Mutating a minibinder against Tr

A tyrosine stood out from the mostly helical site on Tr, a protein from Cyanobacteriota, its ring resting against the first helix of a 73-residue minibinder. Every structure and effect described here was computed, and none was confirmed by experiment.

Target sequence: MMLPRRSSNDSHPPIRWIVGTTVGLLASASLPLSTLWQSGYAQSFTEEEIGNYAAAILAIEEIRTDAYGNISDLLTIANEDVTRHDLRCVSADSLTQMPRTVRSPVRRLLVNYCNNAKDLIEESGLTVQLFNAITAAHREDEALTEQIQLEIARQQ

Starting binder: MITAKELYREMNRLKFNLASAKQGDFNSPLAEKEGLKTLKIIQKEYKEIVKTISEKDKKILDKELKKIIKLLN

This is the structural model for those sequences.
């Protein structure tokens, strides 16, 4: 039986859980004096850095979905809850909670993905450190998240 | 038409994509947007088979769909 994979165009934007935990009010540039004049120390990134970040994200997307899809399939066959495992690149050497029957192939998939993703990040003009800083920052900054999303859309 | 087993596999793939997108190794803005599109597809496919699958399979798929929706909140 074939796998029902489809892309489809749907409505913009995501509705209920655009979750930057921070209110993105252009706070870095607006300097509202009201309460949080110290909040003007939010990270800022140049347009070039954001463009390079978007390019890296687009370049990584195919290898990410392929690797993590294959890992998910292995975990599904092993009857493991796919969400219970920390499969970040920093954790690739410590898959200790994973059943031994899948540990080696999962590690291989993860290490291969992480190495290829690092190469793509650097080819896009970023260091891994800067890439990770932008990733962390936009989770707390709705305006930055929107800027990144617009740039990704522009580059597609 | 998709089988219950195939839909369960697709639900797990989406669940994993969404759970991992909250970490620093992933494309969180793209994963969320694509995840919403995929969820709509999965919901449509579930609607197409829900009356033809076993009650046991329906309970399993309902449970997994709830987990996916939680990850999107």
């Amino acid at each position: 039986m074939m796998l029902p994979r489809r892309s489809s165009n749907d409505s913009h934007p995501p509705i209920r859980w655009i979750v930057g935990t921070t209110v993105g009010l252009l706070a870095s540039a607006s300097l509202p004096l009201s309460t949080l004049w110290q909040s003007g120390y939010a990270q800022s990134f140049t347009e070039e850095e954001i463009g390079n970040y978007a390019a890296a994200i687009l370049a990584i997307e195919e290898i990410r979905t392929d690797a993590y899809g294959n890992i998910s399939d292995l975990l599904t066959i092993a009857n493991e809850d796919v969400t219970r495992h920390d499969l970040r690149c920093v954790s690739a050497d410590s898959l200790t909670q994973m059943p031994r029957t899948v540990r080696s192939p999962v590690r291989r998939l993860l290490v291969n993905y992480c190495n290829n993703a690092k190469d793509l990040i650097e080819e896009s003009g970023l260091t891994v450190q800067l890439f990770n800083a932008i990733t962390a920052a936009h989770r707390e900054d709705e305006a930055l998240t929107e800027q990144i999303q617009l740039e990704i859309a522009r580059q597609q | 038409m998709i089988t219950a087993k195939e839909l369960y596999r697709e639900m797990n793939r989406l669940k994993f994509n969404l759970a991992s997108a909250k970490q620093g190794d992933f494309n969180s803005p793209l994963a969320e947007k694509e995840g919403l599109k995929t969820l709509k597809i999965i919901q449509k496919e579930y609607k197409e088979i829900v009356k033809t699958i076993s009650e046991k399979d329906k309970k399993i798929l309902d449970k997994e769909l709830k987990k996916i929706i939680k990850l999107l909140n």

That tyrosine was target Y68, and it met binder F16 and S20. Each variant carried several binder mutations and was compared with the incumbent, the best design up to that point, beginning with the starting binder.

1. With Y8→F/N12→K/L72→I, predicted binding weakened. On the binder's first helix, Y8 had leaned on target T76, while N12 had hydrogen-bonded to target S72 and T76. Binder position 72, in the third helix, had no stable contact. The variant could not be placed reliably, perhaps because a long lysine fitted poorly where a compact amide had been.

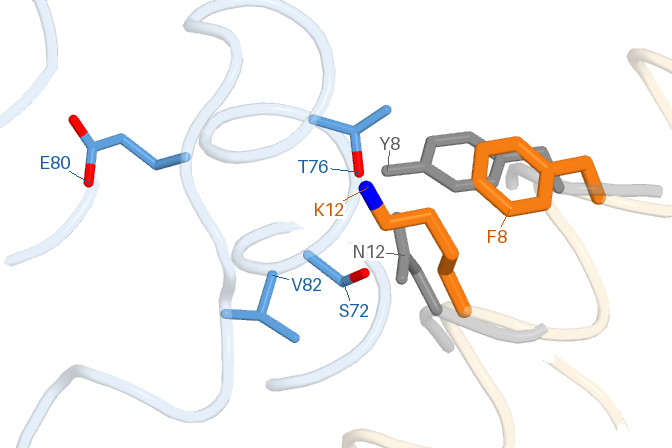
N12→K and Y8→F beside target S72, T76, E80 and V82, with old side chains gray, new ones orange and target residues blue. Here and below, any dashes link polar atoms that lie close in one sampled model; some don't hold up in repeat predictions, and the text doesn't count them.

2. For K15→Y/E32→Y, binding was expected to fall sharply. Binder K15 had rested on target V82 and T83, whereas E32, in the second helix, had only grazed the target. Both charges gave way to bulky rings, but without a trustworthy pose neither could be singled out.

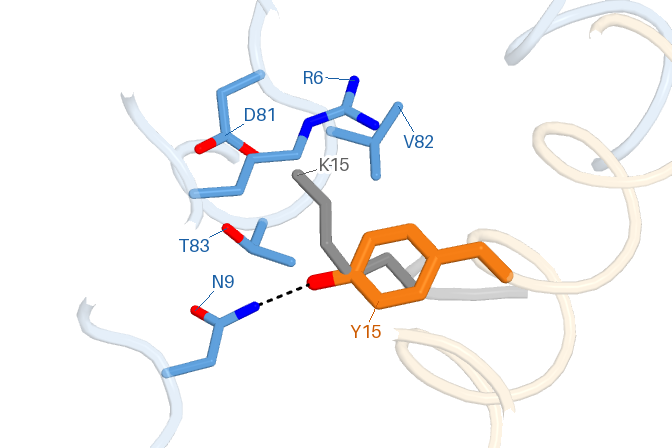
K15→Y with target R6, N9, D81, V82 and T83.

3. If R13→K/L30→M were made, binding would probably be severely compromised. Binder R13 had lain against target G69 and paired with D73, and binder L30 had covered target I57 and E61. Lysine keeps the charge but lacks arginine's broad hydrogen-bonding group, a possible cost that the uncertain pose left unverified.

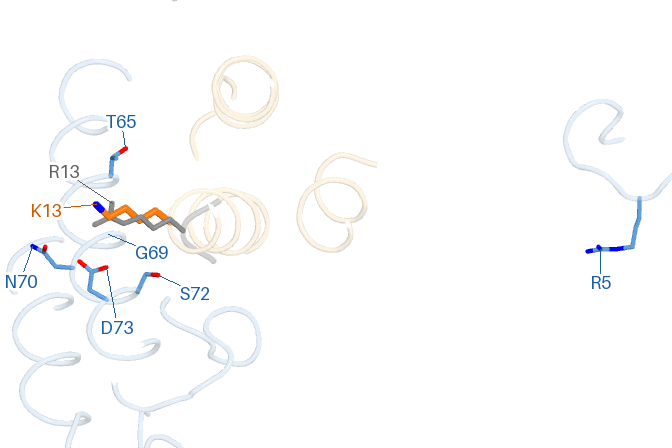
R13→K with target R5, T65, G69, N70, S72 and D73.

4. Introduced into the binder, Q23→V/L30→A/E45→A gave a much lower predicted affinity. Binder Q23 had contacted target R88, while E45 was peripheral. Alanine at position 30 removed most of the side chain that had covered target I57, which may have mattered, though no dependable complex emerged.

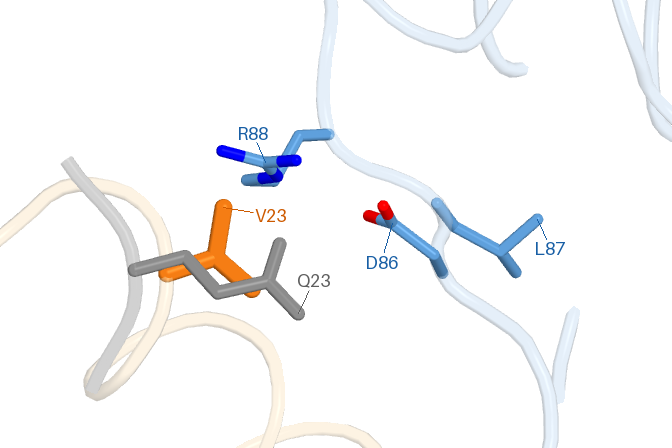
Q23→V, with the variant laid onto the earlier design's pose, beside target D86, L87 and R88.

5. The binder bearing N12→E/L72→M was predicted to stick less well than the incumbent, and its placement was uncertain. Binder N12 had now been replaced by both charges, each time alongside a change at noncontacting position 72. The two declines suggested that the patch formed by target S72, T76 and V82 preferred a short, neutral, polar partner.

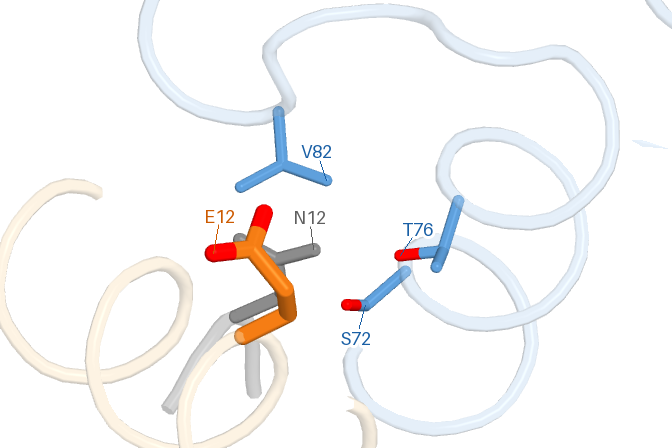
N12→E with target S72, T76 and V82.

6. The next change was R13→I/F16→Q/K33→L, and the modelled outcome was a decline. Binder position 13 lost its salt bridge to target D73, and position 16 left its pocket among target Y68, I71, S72, V82 and L87. In a different pose, binder L33, previously a noncontacting lysine, met target H138, I148, Q149 and I152. That new patch apparently did not repay the losses.

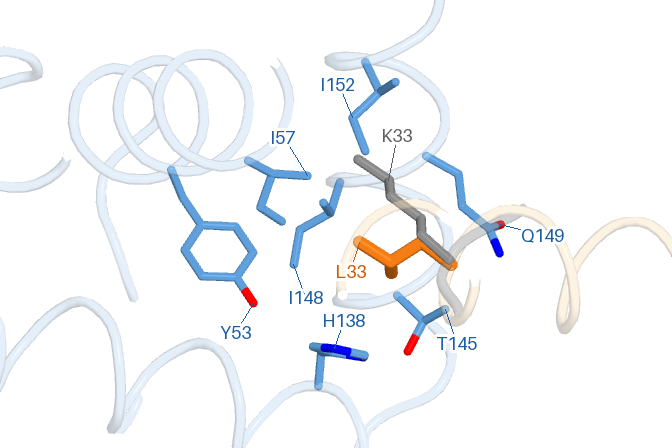
K33→L, with the old binder laid onto the new pose, beside target Y53, I57, H138, T145, I148, Q149 and I152.

7. With N27→S/E34→R, predicted binding improved greatly. In the binder's loop, N27 had brushed target I57, and the smaller serine also skimmed Y53, T135, H138 and R139. Binder position 34, formerly out of contact, now brought a positive charge near target E61. The pose shifted and binder F26 gained target I60, so better seating of the loop may have counted for more than either light touch. Both mutations were carried forward.

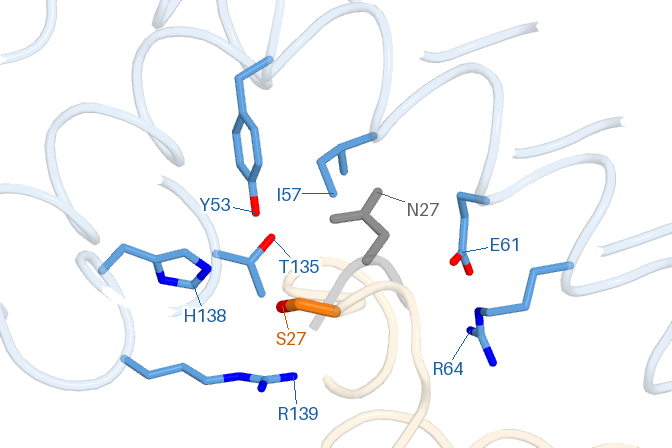
N27→S with target Y53, I57, E61, R64, T135, H138 and R139.

8. For K15→S/A21→S/G24→E, binding was expected to drop steeply. Binder S15 kept only a faint hold on target T83, and S21 remained marginal near target R64. Binder E24 gained a hydrogen bond to target Y68, but the pose moved and neighboring binder D25 came away from target R88 and C89. The loop may have needed glycine's flexibility.

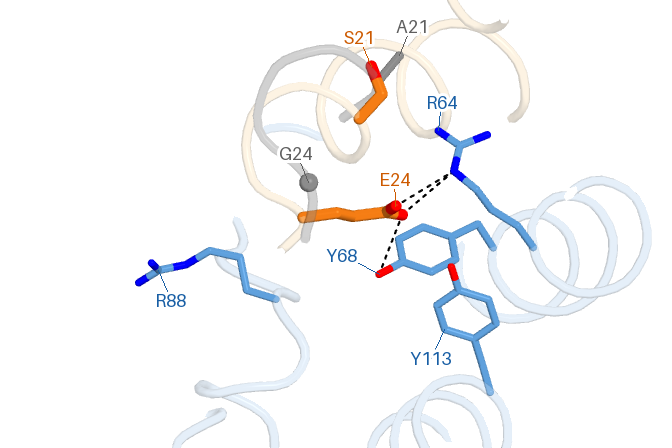
G24→E and A21→S with target R64, Y68, R88 and Y113.

9. If R9→K/K15→Y were made, binding would probably suffer badly. Binder position 9, on the first helix, still touched target D73 but lost the salt bridge. Binder Y15 stayed on target T83 and added a hydrogen bond to its backbone. Elsewhere, binder S27 bonded to target R139, while binder A19, D25 and F26 lost packing. Extra hydrogen bonds evidently did not guarantee a better interface.

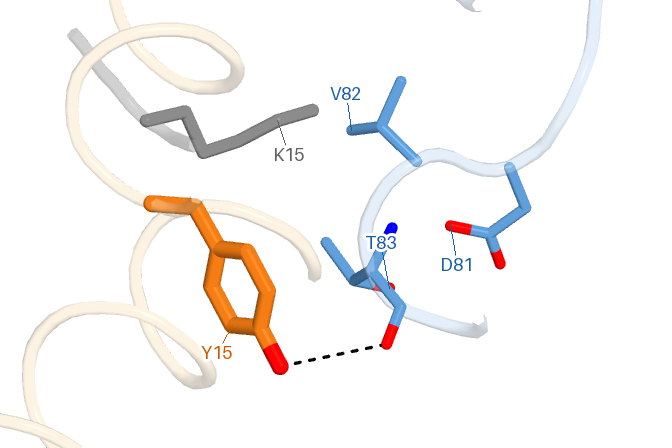
K15→Y with target D81, V82 and T83.

10. Introduced together, F16→L/A31→K greatly reduced the predicted affinity. Binder F16 had reached into the pocket lined by target I71, V82 and L87, but leucine touched only Y68 and G69. Binder position 31 lost its slight contact with target R64. The vacated pocket seemed the likelier cause, and a new salt bridge from binder R34 to target E61 did not rescue the variant.

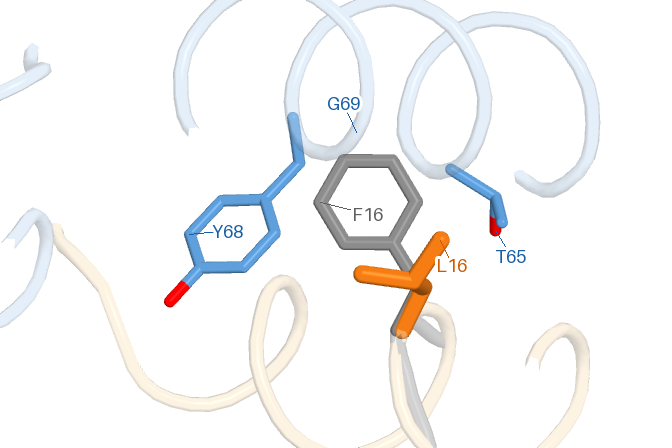
F16→L, with the old binder laid onto the new pose, beside target T65, Y68 and G69.

11. The binder bearing K15→Y/Q23→N was predicted to stick better than the incumbent. Binder Y15 lay on target T83 as lysine had, and N23 grazed target R88 as glutamine had. The gains came nearby: binder R13 hydrogen-bonded to the backbone of target G69, and binder F16 reached target L75. Both mutations were kept. Tyrosine at position 15 was therefore acceptable, which cast suspicion on its partners in variants 2 and 9.

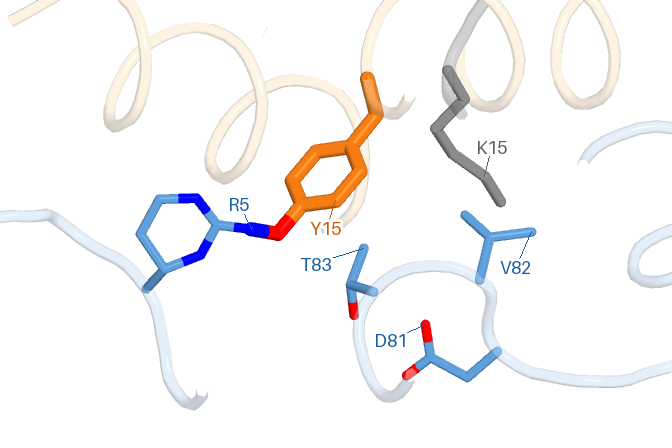
K15→Y with target R5, D81, V82 and T83.

12. The change E32→M/K67→Y left modelled binding about the same. On the binder's third helix, K67 had formed a salt bridge with target D81 and a hydrogen bond with T83, and tyrosine retained only the packing on T83. Binder position 32 stayed clear of the target. As the pose shifted, binder Y15 gained target V82, perhaps offsetting the losses. The incumbent remained.

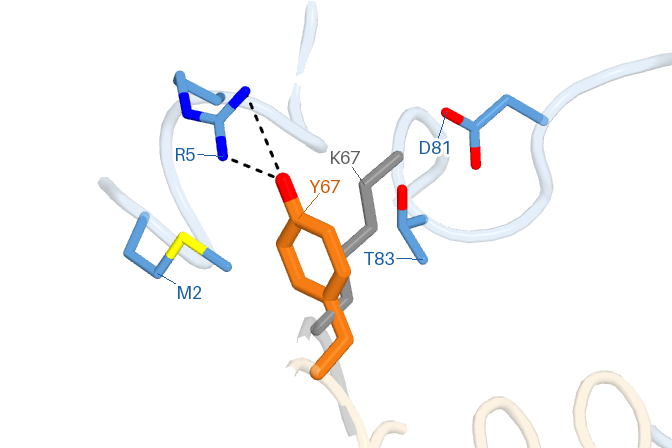
K67→Y with target M2, R5, D81 and T83.

13. With R9→K/E32→L, predicted binding weakened drastically. This time binder K9 kept the salt bridge to target D73, and position 32 again made no stable contact. Binder S20 slipped off target R64, but the contacts hardly explained so large a fall. Still, R9→K had now accompanied two heavy losses.

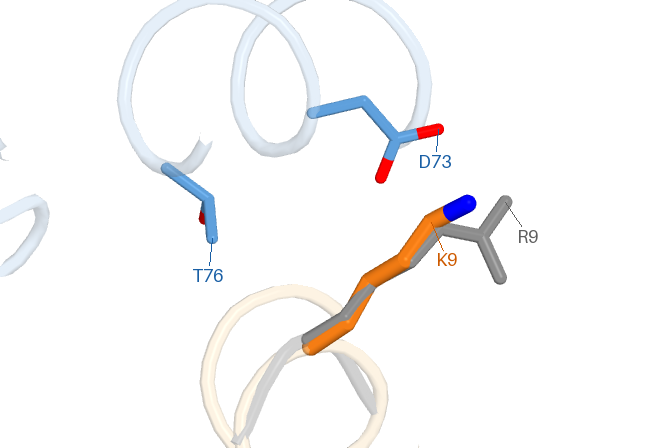
R9→K with target D73 and T76.

14. For F26→R/E32→D, binding was expected to fall a long way. From the binder's loop, F26 had filled a hydrophobic pocket formed by target I60, Y113, A117, I121 and F131. In a shifted pose, arginine retained only I121 and F131, while binder D32 stayed outside the interface. Trading a ring for a charge in such nonpolar surroundings was probably costly.

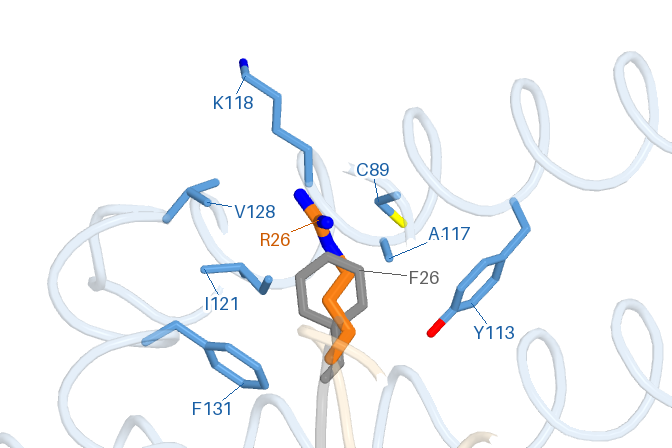
F26→R with target C89, Y113, A117, K118, I121, V128 and F131.

15. If F16→M/F26→Y/E32→K were made, binding would probably be improved. Binder M16 gave up some of phenylalanine's contacts but, unlike leucine, still reached target V82 and L87, plausibly because its chain is longer and unbranched. Binder Y26 kept a ring against target I60, A117, I121 and F131, and K32 made no stable contact. Binder Y15 gained target V82, and binder L30 gained target I57. All three mutations were retained, with no way to divide the credit.

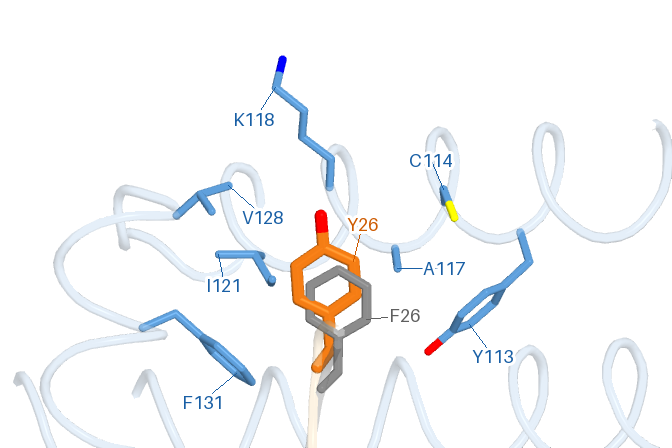
F26→Y with target Y113, C114, A117, K118, I121, V128 and F131.

16. Introduced into the binder, R9→K/Y26→R gave a far poorer predicted affinity and no reliable pose. The mutations altered the binder's partner for target D73 and removed its ring from the pocket at target I121 and F131. The result agreed with earlier declines involving each substitution but could not separate them.

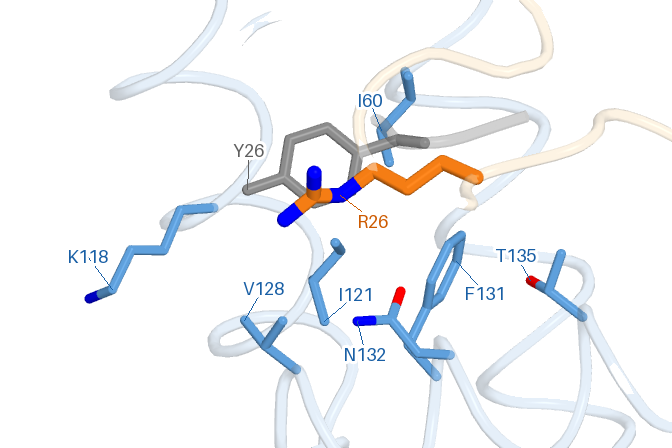
Y26→R with target I60, K118, I121, V128, F131, N132 and T135.

17. The binder bearing K22→I/L30→V/K66→E was predicted to stick better than the incumbent. Binder I22 kept lysine's hydrogen bond to target R139, which used the binder's backbone, and shed a positive charge near that arginine. The shorter binder V30 left target I57 and E61, kept I152 and gained Q149, while E66 made no stable contact. Binder N17 switched its hydrogen bond from target R64 to T65, and binder N23 gained a backbone bond to target R88. The three mutations were kept together.

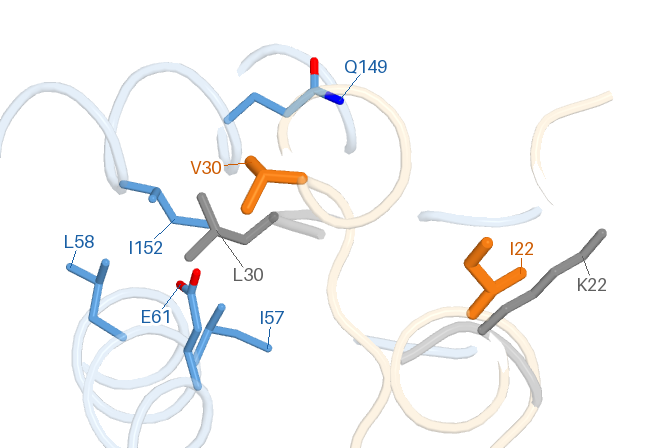
L30→V and K22→I with target I57, L58, E61, Q149 and I152.

Variant 17 was the best design overall, with a confidently modelled interface and predicted binding far above that of the starting binder.

Final binder: MITAKELYREMNRLYMNLASAINGDYSSPVAKKRGLKTLKIIQKEYKEIVKTISEKDKKILDKELEKIIKLLN

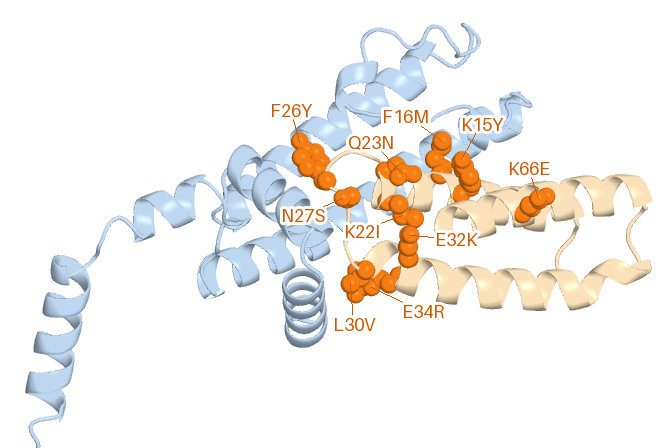
The whole final complex, with the target pale blue, the binder pale orange and side chains that differ from the start as orange spheres.

The predictions favored filling two hydrophobic pockets on Tr. The one bounded by target Y68, V82 and L87 suited methionine or phenylalanine at binder position 16, and the one around target I60, I121 and F131 suited tyrosine or phenylalanine at position 26. Along the binder's first helix, they favored arginines at 9 and 13 facing target D73, asparagine at 12 for target S72 and T76, and tyrosine at 15 over target V82 and T83. Further on, the preferred binder had glycine at 24, a small serine at 27 near target R139, valine at 30 on target I152 and arginine at 34 opposite target E61.

Although no mutation was tried alone, the predictions argued against lysine in place of binder R9 or R13, a charge at 12, leucine or glutamine at 16, glutamate at 24 and arginine at 26. Above all, they disfavored new contacts gained at the expense of either pocket.